Tuning an antibody Fv against a heavy-metal-associated domain

The target is a heavy-metal-associated domain-containing protein from Bacteroidota, or possibly one domain of it: MENKYKITGMSCGGCVSHVQKALSNVQGVSKVEVNLQDKSATIEMTKPIPLAVFKDALGNYGIENL

The starting antibody Fv is: VH: QVQLQESGPGLVKPSETLSLTCTVSGGFSRDYHYSWVRQPPGKGLEWIGYIFQASITDYNPSLKSRLTISVDMSKSQFSLTLSSATAADTAVYYCARHDFGIDDDLKVYWGQGTLVTVSS VL: DIVMTQSPLSLPVTPGEPASISCRSSQSLLNSNGGTLLAWYLQKPGQSPQLLIYLVSNRASGVPDRFSGSGSGTDFTLKISRVEAEDVGVYYCMQDVQIPYTFGQGTRLEIK

The two are predicted to dock like this:
């Protein structure tokens, strides 16, 4: 299953790398596609994952349902 | 007020380990990105590497085999070691903190820089 | 490695006049994730670098609006609409599309 989320705080290549790695490391995530221009991430999941899990993974970066 | 200060030996002998510490006042969190950049005398800037979440690193491939960047959360410090130093490692070394976050405004705070000379 | 090439390398300017600095990259700075990852830094004499512009055209906090950035793909420009004495220093473009992140060789802006 696939969901798209808004990501806040991404301003550089290091930010994208951080967000990509942090989300990809969440158990049940199979693919992450970060869009810096839209400030979003599309996450493919093998199971439903609560938003709070992604919030914890991202620290200072914000994540919201779209 | 955020301030960064580099510290460490100004002179390192060839083949020895170059070691620097950056002390951060005014806020230290694993969620900021911390970096090292160097500048050989009279030359341009060279990116060394980043560390974030106190453990995840990205290193310049030209230095990666000799390079370690680490964090000491209890001392509000992050550090650089570069083993097997050569004259080519002579440079001013800068530490920096990159504030990413809620207000989408990128700020970068820099230390004053410290010269390290690698010489026999 | 992405090579960043600046021109001119030396830029003498009369105060109050405009200045323009060019930066070319050896390959596109468009991130596969959709952003163009080009920044500009200023290093004033005897000081650490400071961020001026990120993502091609966004001014960093506290940077005067006389500084503007533009460009796309491989060609980028920093403009200063009216140069002031405090603008003296070396300007660097920088890419963070791919590791190693690389800087241009610098443009020294001086008052003539």
């Amino acid at each position: 299953m696939e969901n798209k989320y808004k990501i806040t705080g991404m301003s550089c290549g290091g930010c994208v790398s951080h967000v990509q790695k942090a989300l990809s490391n969440v158990q049940g995530v199979s693919k992450v596609e970060v869009n810096l221009q839209d400030k979003s991430a599309t996450i493919e999941m093998t199971k439903p994952i609560p938003l709070a899990v992604f919030k914890d993974a991202l620290g200072n970066y914000g994540i919201e349902n779209l | 007020q955020v301030q960064l200060q580099e510290s460490g030996p100004g002179l390192v002998k060839p083949s020895e380990t170059l070691s620097l510490t950056c002390t951060v006042s005014g806020g230290f969190s694993r969620d900021y990105h911390y970096s090292w950049v160097r500048q050989p005398p009279g030359k341009g800037l060279e990116w060394i590497g980043y560390i974030f979440q106190a453990s995840i690193t990205d290193y310049n491939p030209s230095l990666k085999s000799r390079l370690t960047i680490s964090v000491d959360m209890s001392k509000s410090q992050f550090s650089l070691t570069l083993s097997s130093a050569t004259a080519a490692d002579t440079a001013v070394y800068y530490c920096a903190r990159h504030d990413f976050g809620i207000d989408d405004d990128l700020k970068v705070y820099w230390g004053q820089g410290t010269l390290v000379t690698v010489s026999s | 490695d992405i090579v960043m090439t600046q021109s001119p390398l030396s830029l003498p300017v009369t105060p109050g006049e405009p200045a323009s600095i060019s930066c070319r990259s050896s390959q596109s700075l468009l991130n596969s994730n959709g952003g163009t990852l080009l920044a500009w830094y200023l290093q004033k004499p005897g000081q650490s670098p400071q961020l001026l512009i990120y993502l091609v055209s966004n001014r960093a906090s506290g940077v005067p609006d006389r500084f503007s950035g533009s460009g796309s793909g491989t060609d980028f420009t920093l403009k200063i609409s009216r140069v002031e004495a405090e603008d003296v220093g070396v300007y660097y473009c920088m890419q963070d599309v791919q590791i190693p992140y690389t800087f241009g060789q610098g443009t020294r802006l001086e008052i003539k």

The site runs from the target's G9–C12 loop into the helix carrying G13, C15, H18 and K21, flanked by V34–K39 and A57–Y61. At the start, the heavy chain covers H18, K21 and G59–Y61 and reaches across to G9 and K39, while the light chain sits on S11, G13, V16, V34 and L36. Numbering is sequential along each chain, with no antibody scheme applied.

All structures and mutation effects here are computed predictions, and none is measured. Each round is compared with the parent, meaning the best design so far.

In round 1, heavy-chain D104E+L106W with light-chain Y101R gives a weaker predicted binder. In the parent, heavy-chain D104 hydrogen-bonds to the target's G9 backbone and forms a salt bridge with its K39, and L106 rests on target S11. Light-chain Y101 grazes target G13 and G14. The variant cannot be placed reliably, so added bulk and added charge are only suspects. The starting design stays.

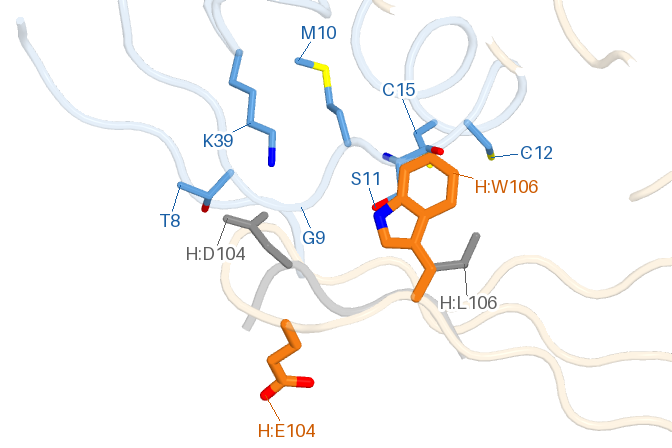
Heavy-chain L106W and D104E overlaid on the parent's pose near target G9, S11 and K39, with old side chains gray, new ones orange and target residues blue. The close-ups each come from a single predicted structure, whose polar contacts are dashed; the text counts only contacts that most of the models share.

Round 2 sets light-chain G35S+L37K+Y101M against the same parent, and the prediction comes out worse. Light-chain L37 lies against target G13 and L36, with G35 just reaching target L36 and Q37. Again there is no dependable pose. A lysine may suit that nonpolar patch poorly, but the mutations cannot be separated, and all are dropped.

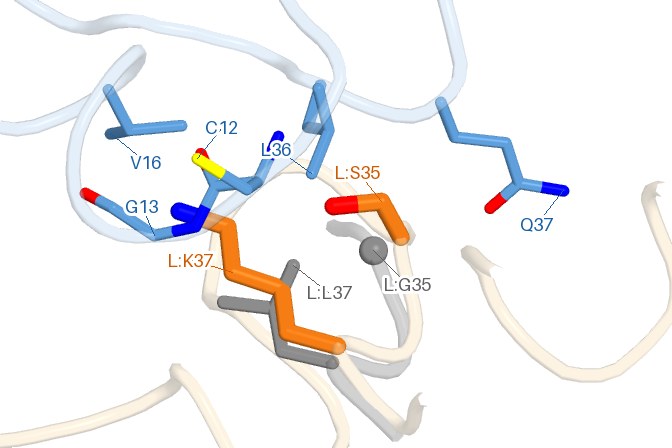
Light-chain L37K and G35S overlaid on the parent's pose beside target G13, L36 and Q37.

In round 3, heavy-chain H98L with light-chain L37F probably improves recognition, according to the model. The phenylalanine keeps the leucine's contacts and adds target C12 and V16. Heavy-chain position 98, previously without a steady contact, now brushes target C12. Heavy-chain Y50 gains a hydrogen bond to target H18, while heavy-chain L106 leaves target S11. More nonpolar surroundings for the cysteine could help, though neither mutation can claim the gain alone. Both carry forward.

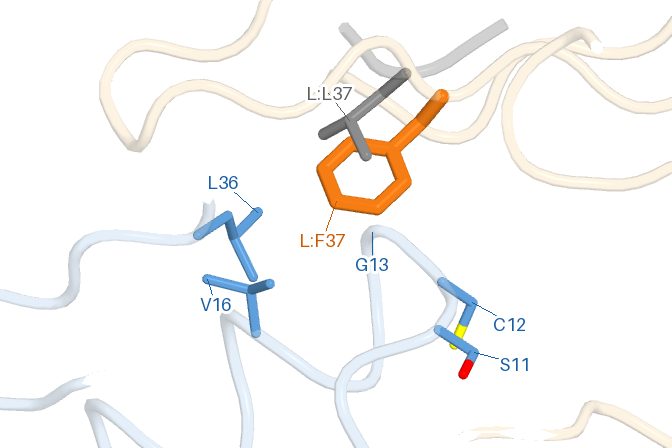
Light-chain L37F with target C12, G13, V16 and L36.

Round 4 compares heavy-chain H33D with the parent, and the variant has a large advantage in predicted binding. The histidine packs against target C15 and H18 and hydrogen-bonds to H18 and Y61. The aspartate concentrates on target H18, which it both touches and hydrogen-bonds. Heavy-chain Y50 gives up its bond to that residue, and heavy-chain D31 gains a backbone hydrogen bond with target N60. A compact carboxylate is plausibly a better partner for the target's imidazole than another histidine. H33D joins the parent.

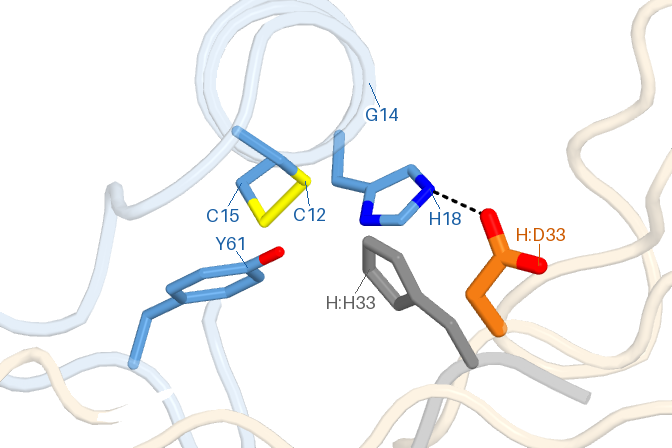
Heavy-chain H33D with target C15, H18 and Y61.

Round 5, light-chain G34Y, leaves the Fv a weaker binder in the prediction. The glycine only skims target L36 and Q37, whereas the tyrosine lies on target V16, V34 and N35 and hydrogen-bonds to Q20 and the V34 backbone. But neighboring light-chain N33 loses its own hold on target V34. The tyrosine seems to displace an existing interaction, and may strain a loop that prefers glycine. It is not kept.

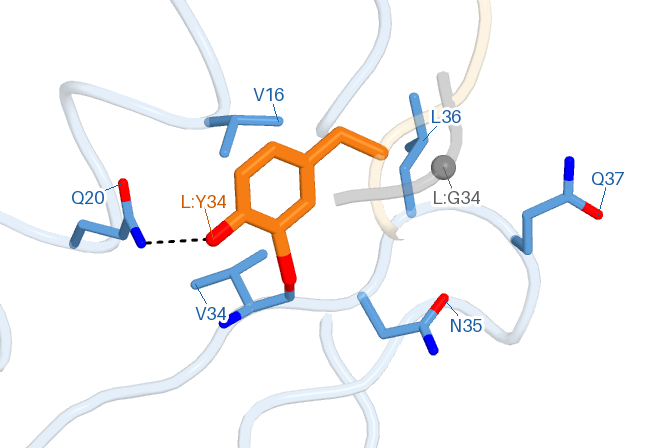
Light-chain G34Y with target V16, Q20, V34 and N35.

For round 6, heavy-chain F52Q+D104E computes as worse than the parent. Heavy-chain F52 packs against target H18 and Y61. Glutamine keeps H18 and bonds to the target's G14 backbone, but loses Y61. Heavy-chain E104 makes no steady contact, giving up the aspartate's links to target G9, S11 and K39. With losses at both positions, this round cannot assign blame, and the parent stands.

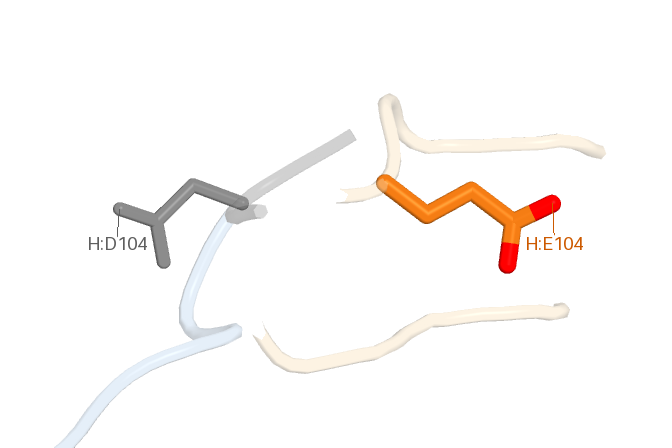
Heavy-chain D104E with the old binder overlaid on the new pose, where no target residue is near enough to draw.

In round 7, the model suggests that heavy-chain S29D+D31N+I102P enhances recognition. Heavy-chain D29 hydrogen-bonds to target N60, which the serine hardly reaches, and N31 preserves the earlier contacts with target G59 and N60. P102 lightly touches target T8, G9, N60 and G62, where isoleucine grazes only T8. Heavy-chain Y32 also takes over from F100 in packing on target N60. A better fit around that asparagine, or a stiffer CDR-H3, could explain the gain. All three mutations are kept.

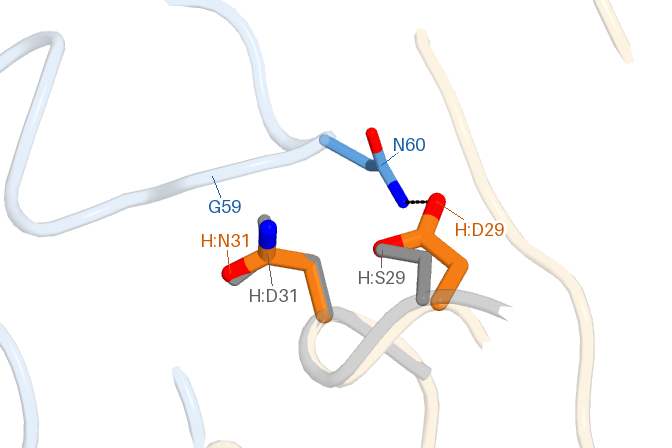
Heavy-chain D31N and S29D with target G59 and N60.

Round 8 pits heavy-chain N31K+F52V against the parent, which wins the predicted comparison by a wide margin. The lysine still touches target G59 and N60, but the backbone hydrogen bond to N60 disappears, as does the bond from heavy-chain D29. The valine reaches target H18 but not Y61. Loosening the N60 contacts and removing the aromatic ring could both contribute. Neither mutation carries forward.

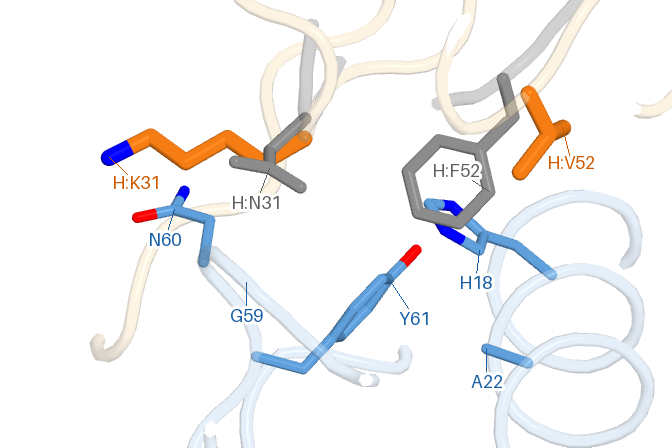
Heavy-chain N31K and F52V with target H18, G59, N60 and Y61.

Round 9, light-chain F37L, yields an about equally good predicted binder. The leucine holds target C12 and G13 but lets go of V16 and L36. So the ring's extra packing seems to be worth little, hinting that heavy-chain H98L mattered in round 3, although the background has changed since. The parent keeps its phenylalanine.

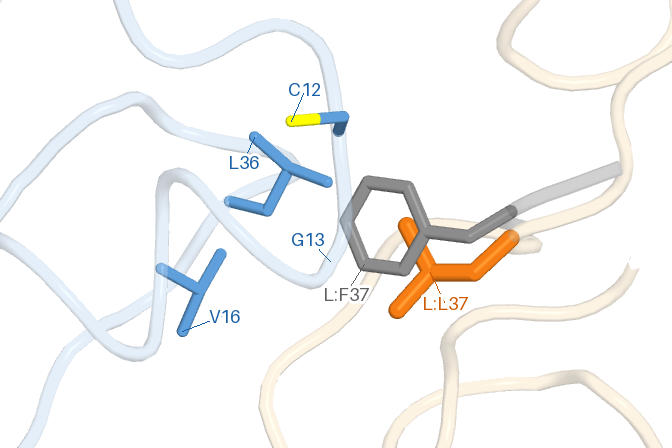
Light-chain F37L with target C12, G13, V16 and L36.

In round 10, heavy-chain F52L with light-chain D96W is predicted to be far worse than the parent. Light-chain D96 hydrogen-bonds to the backbone of target G13 and G14. Exposed amides at the start of a helix are natural partners for a carboxylate, and tryptophan is a bulky substitute that cannot accept those bonds. The heavy-chain ring against target H18 and Y61 goes too. With no trustworthy pose for the variant, both explanations remain inferences, and the pair is dropped.

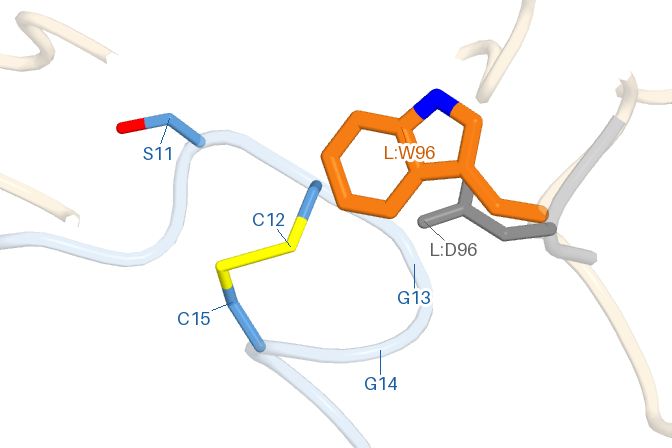
Light-chain D96W overlaid on the parent's pose beside target C12, G13 and G14.

Round 11 brings heavy-chain R30I, which by the model's account probably leaves recognition intact. Neither side chain makes steady contact with the target, which fits the indifference to losing a charge here. The arginine stays.

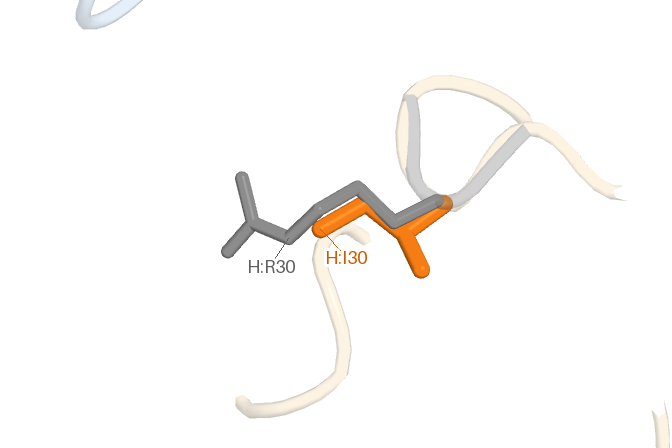
Heavy-chain R30I, with no target residue near enough to draw.

Round 12 compares light-chain Y101S with the parent, and predicted binding heavily favors the parent. The tyrosine only brushes target G14 and S17, and serine makes no steady contact. Light-chain D96 stops packing on target C12, while heavy-chain D105 gains a backbone bond with target S11. These small shifts do not explain so large a drop. The ring may support CDR-L3 or the pairing of the chains, which would also fit rounds 1 and 2. Light-chain Y101 is retained.

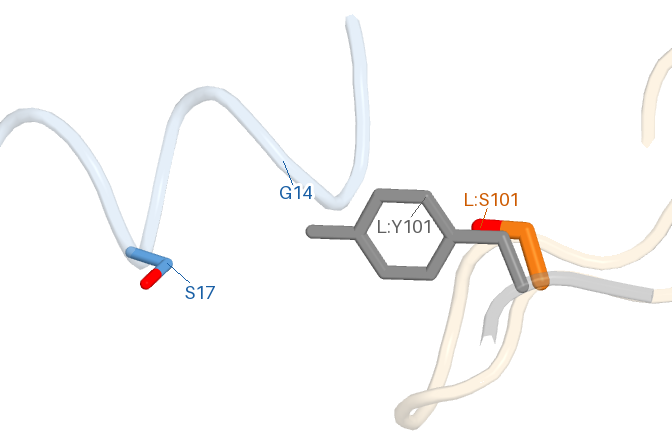
Light-chain Y101S with target G14 and S17.

In round 13, heavy-chain D29N with light-chain F37M makes for a weaker predicted binder. The asparagine loses the hydrogen bond to target N60, and the methionine keeps target G13 and L36 but not C12 or V16. New bonds from heavy-chain Y50 and T57 to target S17 and K21 do not rescue it. Given the tolerance in round 9, the lost N60 bond looks the likelier cause, though it is not isolated. The parent stands.

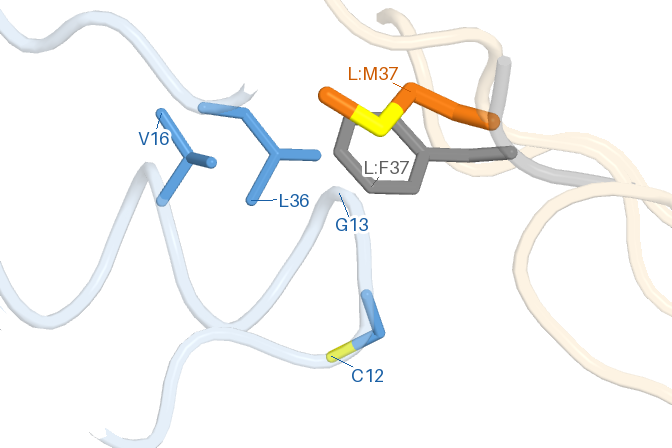
Light-chain F37M with target C12, G13, V16 and L36.

Round 14, heavy-chain F100M, computes as roughly equivalent to the parent. Methionine keeps target C15 and Y61 but loses H18, and heavy-chain N31 and Y32 stop packing on target N60. A flexible hydrophobic side chain apparently fills this spot about as well as a ring. With no gain, the phenylalanine remains.

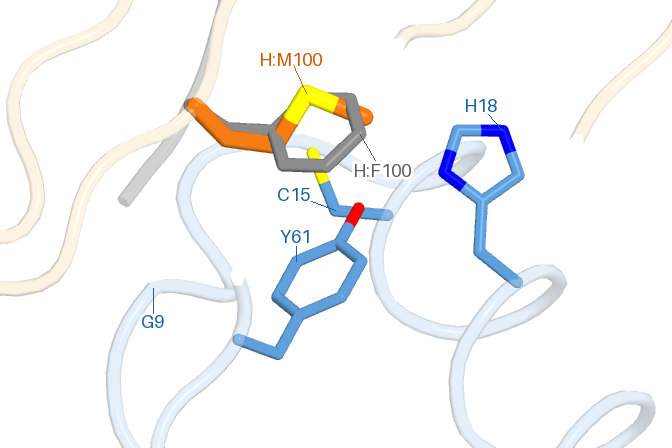
Heavy-chain F100M with target C15, H18 and Y61.

In round 15, heavy-chain D103S with light-chain F37G probably strengthens recognition, per the model. Heavy-chain position 103 has no steady contact either way, and the glycine retains just a touch on target G13. Meanwhile light-chain L55 gains target C12, light-chain D96 adds a backbone-to-backbone hydrogen bond with target G14, and light-chain N33 releases target V34. Removing the ring may let the helix tip settle closer, or removing a charge from the acidic CDR-H3 may help. The pair becomes part of the parent.

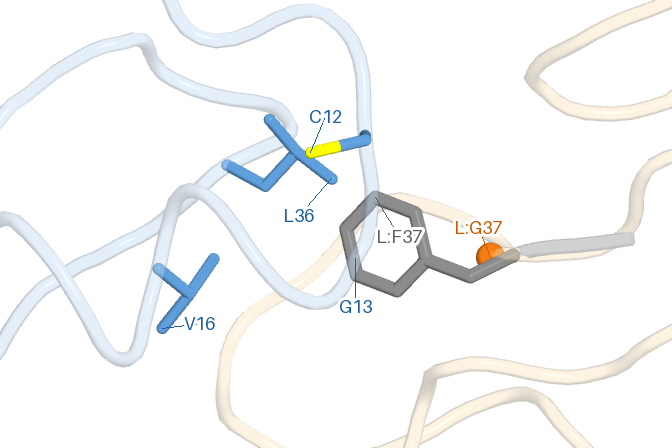
Light-chain F37G with target C12, G13, V16 and L36.

Round 16 tests heavy-chain N31L with light-chain N33S, and the predicted advantage goes to the parent. The serine preserves the backbone pairing with target L36 and adds packing on V16. The leucine still touches target G59 and N60, but the backbone bond to N60 goes, and heavy-chain I56 slips off target A22. Both losses also occur in round 8, casting suspicion on heavy-chain position 31 without proving it. Both mutations are dropped.

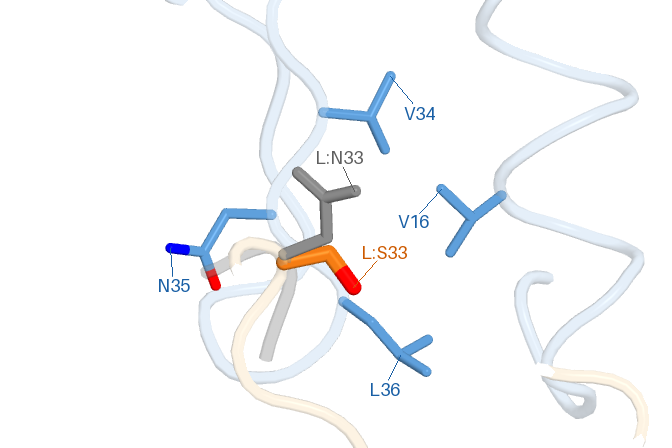
Light-chain N33S with target V16, V34, N35 and L36.

Round 17, heavy-chain D104E alone, leaves predicted binding about as good as before. Glutamate keeps the hydrogen bond to the target's G9 backbone and the salt bridge with K39, and also packs on G9. Either acid seems to serve, which points toward the accompanying mutations in rounds 1 and 6, albeit on different parents. The aspartate stays.

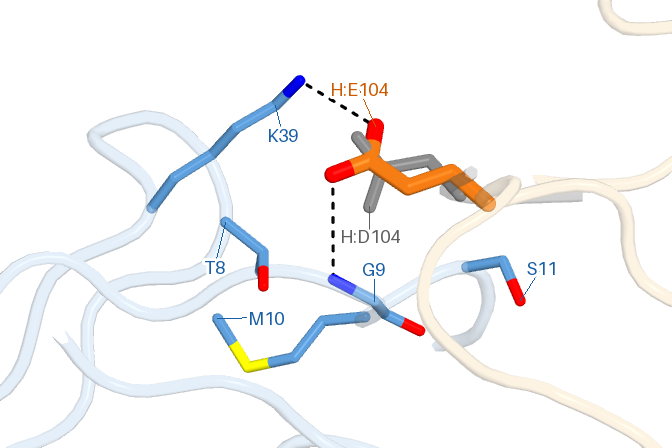
Heavy-chain D104E with target G9, S11 and K39.

The best design is the one from round 15, carrying heavy-chain S29D+D31N+H33D+H98L+I102P+D103S and light-chain L37G. It has a confidently modelled interface and is predicted to bind far better than the start. Its sequence is: VH: QVQLQESGPGLVKPSETLSLTCTVSGGFDRNYDYSWVRQPPGKGLEWIGYIFQASITDYNPSLKSRLTISVDMSKSQFSLTLSSATAADTAVYYCARLDFGPSDDLKVYWGQGTLVTVSS VL: DIVMTQSPLSLPVTPGEPASISCRSSQSLLNSNGGTGLAWYLQKPGQSPQLLIYLVSNRASGVPDRFSGSGSGTDFTLKISRVEAEDVGVYYCMQDVQIPYTFGQGTRLEIK

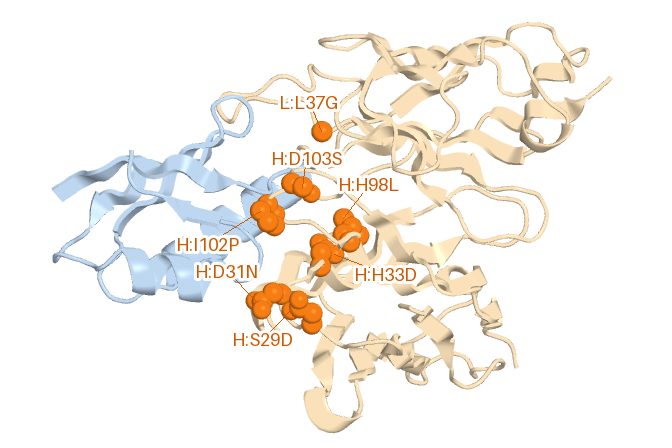
The whole final complex, with the target pale blue, the binder pale orange and side chains that differ from the start as orange spheres.

For this target, the predictions most clearly favor an aspartate at heavy-chain 33 facing target H18. Around it, they favor an aromatic at heavy-chain 52 against target H18 and Y61, though that position never changes alone, and phenylalanine or methionine at heavy-chain 100 over target C15 and Y61. Target N60 appears to suit the short polar pair of heavy-chain D29 and N31. Acids also recur at heavy-chain 104 for target G9 and K39, at light-chain 96 for the target's G13–G14 backbone, and at heavy-chain 58 for target K21, the last untested.

Light-chain 37 needs no large side chain in these models. The predictions argue against putting tyrosine at light-chain 34, even though it adds contacts, and against shrinking light-chain Y101, even though it makes so little contact. On less direct evidence, they also disfavor lysine or leucine at heavy-chain 31 and tryptophan at light-chain 96.